The target is TsaE, a tRNA threonylcarbamoyladenosine biosynthesis protein from Nitrospirota, or possibly one domain of it: MGNVLKLLSGSEGETVAIGRKVGKYVKDRKIPVCLYGDLGAGKTTLIKGIGSAFGMSERDIGSASFLIVAEHDTVPPLYHIDLYRIEGGEALHELGIWEYMEGEGVAVVEWAERLGERPSDAVAIFLQSAGSAEREIIIEGLDEKDWNNL

The starting design is a 93-residue minibinder: SPSYKAIARVIVANLKIYAKMPESDPEEVKNMLEFLGYKELSPEELRELIEILKKELEKFLKEEGNEEIKKIFKEYMEEAIRLTEEELKKKEQ

The target's site combines a loop bearing Phe66, Leu67 and Ile68, a strand from Val69 to Glu71, nearby loop residues Asp73, Arg85 and Ile86, and helical residues Glu94, Leu95 and Ile97. The binder faces it with its first two helices and the loop between them.

All structures and effects on binding here come from computation, not experiment. Each variant edits the binder of the best design so far and is compared with that design.

## Variant 1

Problem. Do methionine 32 to lysine and phenylalanine 35 to leucine improve or worsen predicted binding?

Solution. They worsen it greatly, and both are dropped. The original helix 2 residues pack against the target's Phe66 and Leu67, with Phe35 also reaching Ala64. The variant cannot be placed reliably, but a charged lysine plausibly suits this greasy patch poorly.

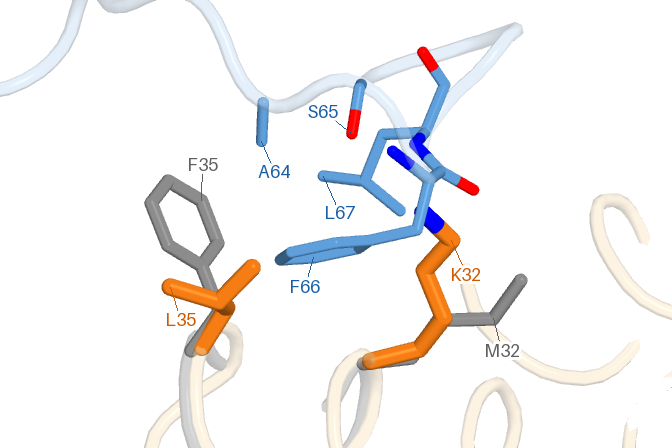
Lys32 and Leu35 are overlaid on the earlier pose near target Phe66 and Leu67, with old side chains gray, new ones orange and target residues blue. Only one of the repeated predictions is pictured each time, with dashes for its possible hydrogen bonds; the discussion ignores those that don't recur across predictions.

## Variant 2

Problem. Are alanine 6 to threonine and phenylalanine 35 to glutamate expected to increase affinity?

Solution. Yes, and both are carried forward. In helix 1, Ala6 only grazes the target's Asp73, whereas Thr6 hydrogen-bonds to it and packs against it and Glu71. Glu35 gives up Ala64, stays against Leu67, and hydrogen-bonds to Ser65 and the Phe66 backbone. Satisfying these polar groups may outweigh losing the aromatic ring.

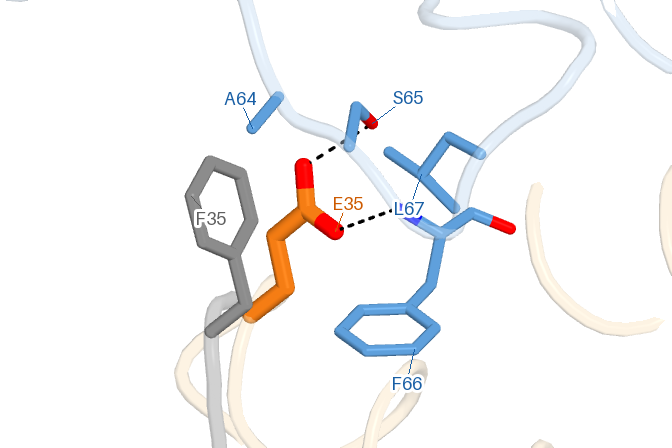
Phenylalanine 35 to glutamate is shown beside target Ala64, Ser65, Phe66 and Leu67.

## Variant 3

Problem. Do isoleucine 17 to alanine, tyrosine 18 to phenylalanine and lysine 20 to asparagine give a firmer modelled hold?

Solution. No, a looser one, so none stays. Along helix 1, Ala17 keeps the target's Leu95 but loses Ile68 and Ile97. Phe18 still meets Ile68 but loses the hydrogen bond to the Phe66 backbone. Asn20 rests against Glu90, Ala91 and Glu94, giving up lysine's Leu95 contact and bond to the Glu94 backbone. Any of these losses could matter.

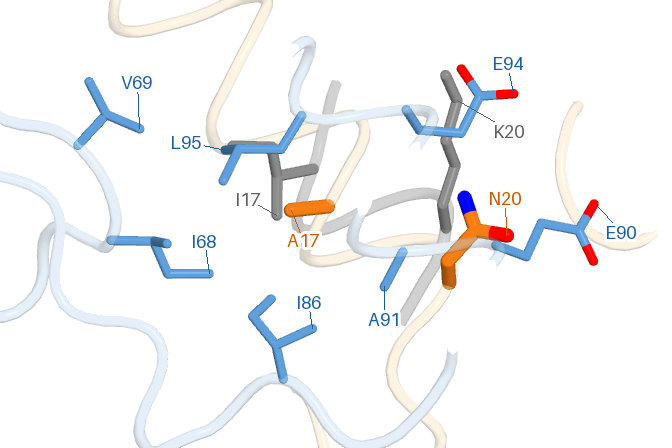
Isoleucine 17 to alanine and lysine 20 to asparagine are shown near target Ile68, Glu94 and Leu95.

## Variant 4

Problem. Are arginine 9 to leucine and asparagine 14 to glutamate predicted to favour binding?

Solution. No, they are strongly unfavourable and are discarded. In helix 1, Arg9 forms a salt bridge with the target's Glu71, while Asn14 touches Leu67 and hydrogen-bonds to the backbone of Ile68 and Val69. No dependable pose emerges, but leucine has no charge, and glutamate cannot donate hydrogen bonds as asparagine does.

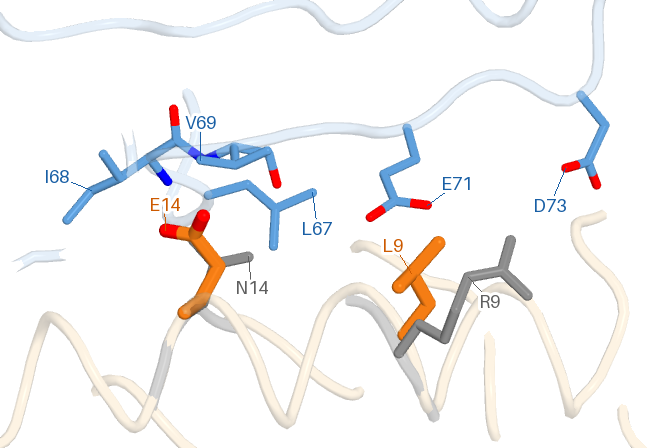
Leu9 and Glu14 are overlaid on the earlier pose near target Ile68, Val69 and Glu71.

## Variant 5

Problem. Is modelled binding better or worse with isoleucine 17 to tyrosine and lysine 20 to tyrosine?

Solution. Worse, and neither is kept. Tyr17 retains the target's Ile68 and Leu95 and gains Val69 and Ile86, but loses Ile97. Tyr20 keeps Leu95 without bonding to the Glu94 backbone. The added bulk apparently fails to replace those specific contacts.

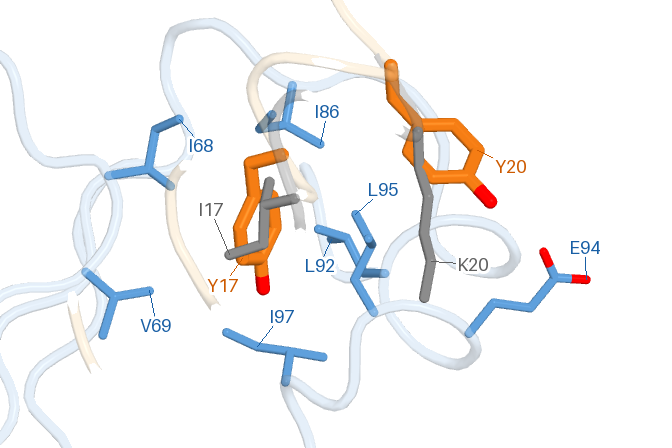
Tyrosines replace Ile17 and Lys20 near target Ile68, Glu94, Leu95 and Ile97.

## Variant 6

Problem. Are threonine 6 to lysine, asparagine 14 to leucine and lysine 20 to valine expected to raise affinity?

Solution. No, a large fall is expected, and all are dropped. The binder shifts. Lys6 leaves the target's Glu71 and Asp73 and only brushes Glu99, Val20 makes no lasting contact, and the binder's Arg9 loses its salt bridge. Leu14 packs against Leu67, Ile68 and Leu95 but cannot make asparagine's backbone bonds, which may help hold the helix in register.

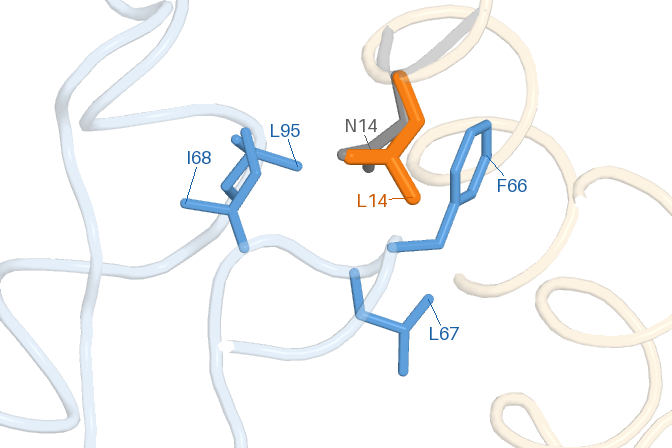
Asparagine 14 to leucine is shown near target Leu67, Ile68 and Leu95, with the old binder overlaid on the new pose.

## Variant 7

Problem. Does valine 10 to asparagine leave the target more firmly bound in the model?

Solution. Yes, and it joins the best design so far. Val10, in helix 1, packs against the target's Leu67 and Glu71. Asn10 loses Leu67 but keeps Glu71 and hydrogen-bonds to its backbone. This lone edit suggests that the exposed strand rewards an amide partner.

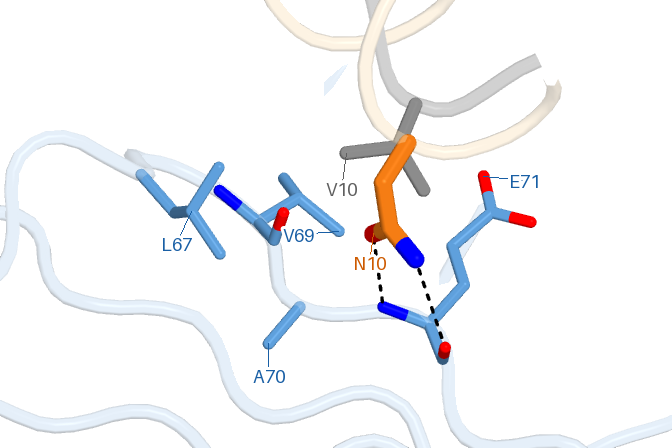
Valine 10 to asparagine is shown beside target Leu67, Val69, Ala70 and Glu71.

## Variant 8

Problem. Are asparagine 10 to serine, methionine 21 to alanine and glutamate 28 to asparagine favourable for computed binding?

Solution. No, they are very unfavourable and are set aside. Ser10 keeps the backbone bond to the target's Glu71 but loses the packing. In the binder's loop, Ala21 no longer reaches Ile86. In helix 2, Asn28 keeps Phe66 but loses the salt bridge to Arg85. Shorter side chains probably leave gaps, though no single culprit is isolated.

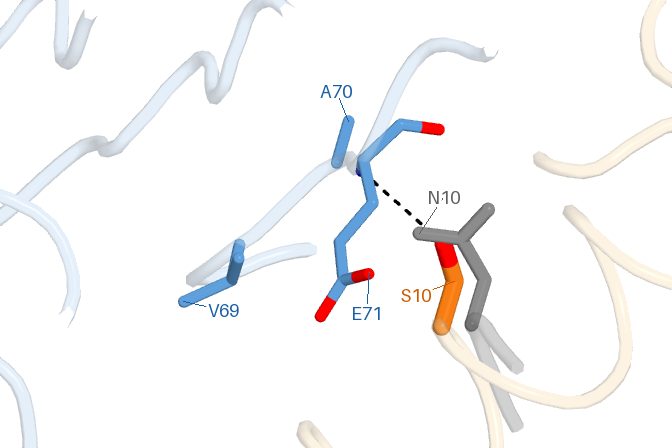
Asparagine 10 to serine is shown beside target Val69, Ala70 and Glu71.

## Variant 9

Problem. Does lysine 16 to alanine make predicted binding better or worse?

Solution. Much worse, so Lys16 stays. Neither side chain at this helix 1 position touches the target consistently. Elsewhere, the binder's Glu35 loses the target's Ser65 and its Glu28 loses Phe66, but the contacts do not explain how this edit causes that.

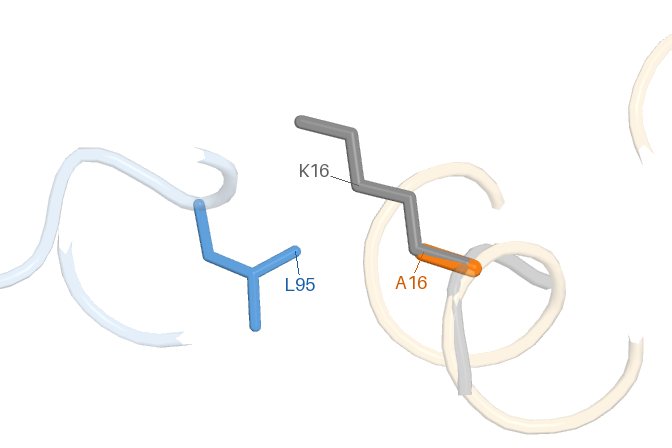
Lysine 16 to alanine is shown near target Leu95, with the old binder overlaid on the new pose.

## Variant 10

Problem. Is higher affinity expected from arginine 9 to isoleucine and asparagine 10 to arginine?

Solution. No, much lower, and both are discarded. Ile9 packs against the target's Glu71 but forfeits a salt bridge, here made with Asp73. Arg10 keeps the Glu71 backbone bond, loses the packing and forms no replacement bridge. Placement of the positive charge seems to matter.

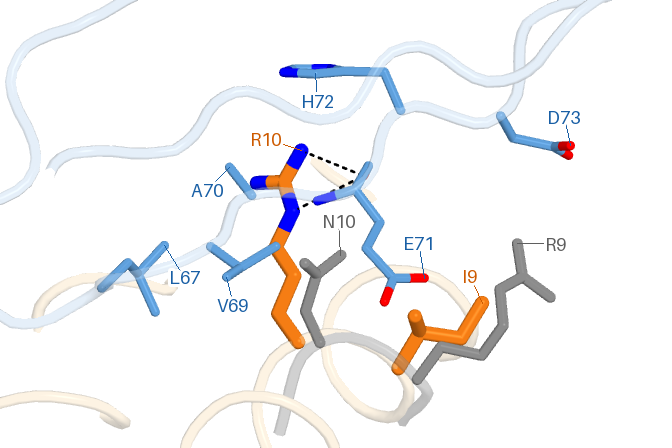
Arginine 9 to isoleucine and asparagine 10 to arginine are shown near target Glu71 and Asp73.

## Variant 11

Problem. Do tyrosine 18 to leucine and asparagine 66 to aspartate tighten the modelled hold?

Solution. No, they loosen it, and neither stays. The pose changes, and Leu18 only skims the target's Phe66, whereas Tyr18 packs against Ile68 and hydrogen-bonds to Arg85 and the Phe66 backbone. The binder's loop position 66 makes no stable contact either way, so losing tyrosine is the likelier cause.

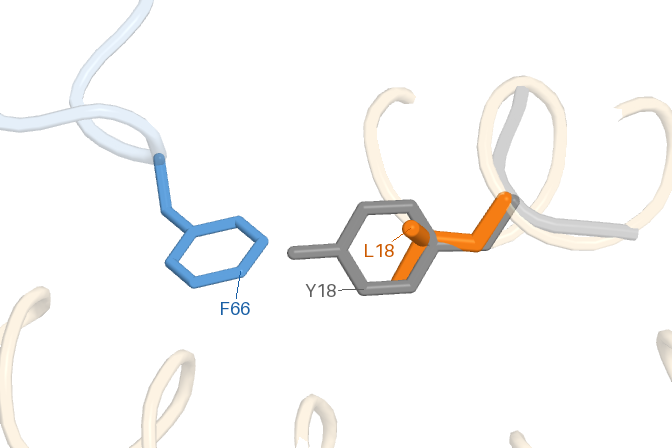
Tyrosine 18 to leucine is shown near target Phe66, with the old binder overlaid on the new pose.

## Variant 12

Problem. Are alanine 13 to valine, glutamate 28 to isoleucine and threonine 84 to alanine predicted to favour binding?

Solution. Yes, and all three are carried forward. In helix 1, Ala13 scarcely reaches the target's Glu71 and Tyr100, while Val13 packs against Val69. Ile28 gives up the Arg85 salt bridge and offers Phe66 a nonpolar partner. Position 84, in helix 4, has no persistent target contact. Better hydrophobic packing is a plausible explanation, but the credit cannot be divided.

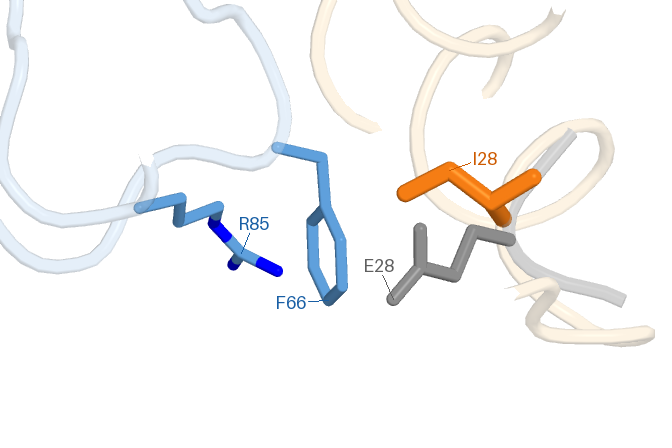
Glutamate 28 to isoleucine is shown beside target Phe66 and Arg85.

## Variant 13

Problem. Is computed binding better or worse with threonine 6 to valine, arginine 9 to phenylalanine and valine 13 to tyrosine?

Solution. Far worse, and none is kept. No trustworthy pose results. Val6 cannot hydrogen-bond to the target's Asp73, Phe9 cannot form a salt bridge with Glu71, and Tyr13 may be too large for valine's place against Val69.

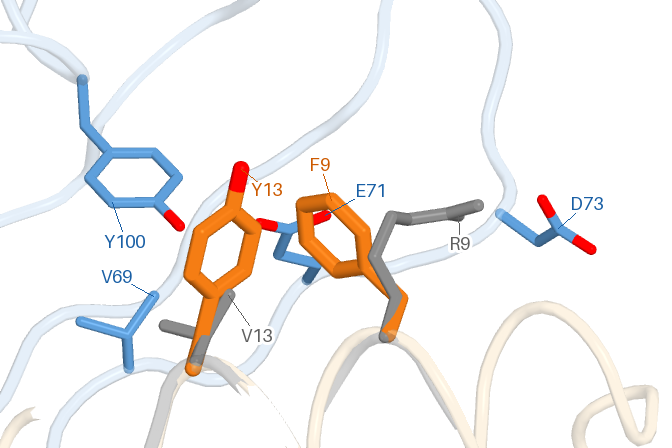
Phe9 and Tyr13 are overlaid on the earlier pose near target Val69, Glu71, Asp73 and Tyr100.

## Variant 14

Problem. Are threonine 6 to alanine and glutamate 63 to tyrosine expected to increase affinity?

Solution. No, little change is expected, and the best design so far stands. Ala6 loses the hydrogen bond to the target's Asp73, and the binder's loop position 63 has no steady contact before or after. That bond seems dispensable, hinting that Glu35 mattered more in variant 2.

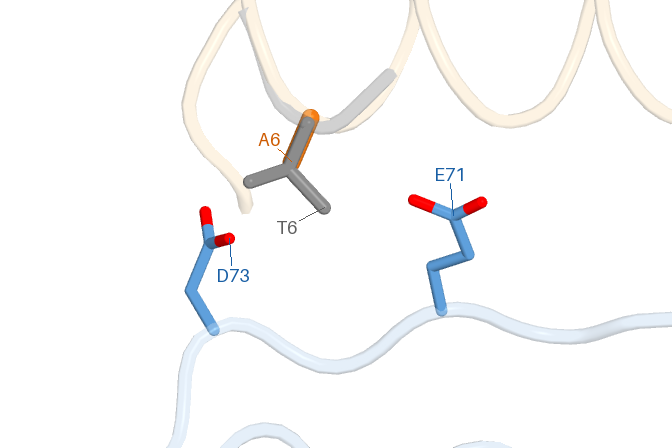
Threonine 6 to alanine is shown beside target Glu71 and Asp73.

## Variant 15

Problem. Do serine 3 to leucine and asparagine 14 to tyrosine give firmer predicted binding?

Solution. No, far weaker, and both are dropped. The variant's placement is uncertain. Ser3, near the binder's amino terminus, only grazes the target's Asp73, so suspicion falls on Tyr14, whose ring is unlikely to reproduce asparagine's backbone bonds to Ile68 and Val69.

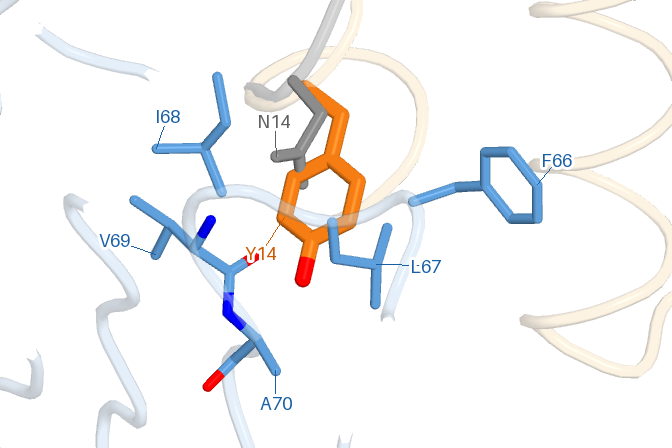
Tyr14 is overlaid on the earlier pose near target Leu67, Ile68 and Val69.

## What the predictions favour

The best design overall is variant 12: SPSYKTIARNIVVNLKIYAKMPESDPEIVKNMLEELGYKELSPEELRELIEILKKELEKFLKEEGNEEIKKIFKEYMEEAIRLAEEELKKKEQ

It carries Thr6, Asn10, Val13, Ile28, Glu35 and Ala84. Its interface is modelled confidently, and its predicted binding is far better than the starting design's.

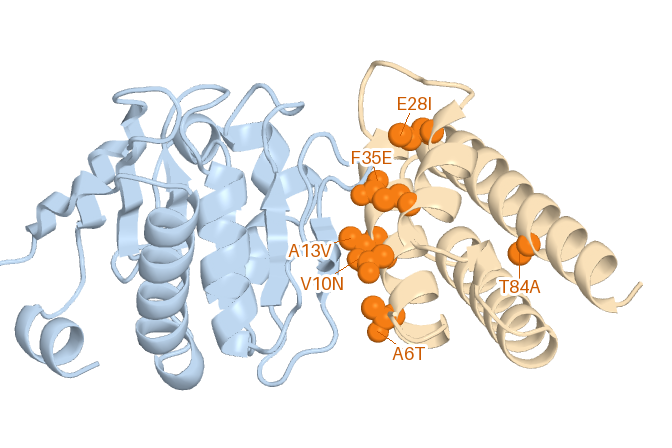
The final complex shows the target in pale blue, the binder in pale orange and side chains differing from the start as orange spheres.

The predictions favour polar partners for the target's backbone: the binder's Asn10 for Glu71, Asn14 for Ile68 and Val69, Tyr18 and Glu35 for Phe66, and Lys20 for Glu94. They also favour a positive Arg9 facing the acidic Glu71 and Asp73. Around these sit aliphatic side chains: Val13 against the target's Val69, Ile17 against Ile68, Leu95 and Ile97, Met21 against Ile68 and Ile86, Ile28 against Phe66, and Met32 and Leu36 against Leu67. Position 6 appears to accept threonine or alanine.

The predictions argue against replacing Arg9 with a hydrophobic residue, substituting Asn14, or making Ile17 much smaller or larger, although each was tried only alongside other edits. They also warn against trimming Lys16 to alanine, despite its lack of steady target contact.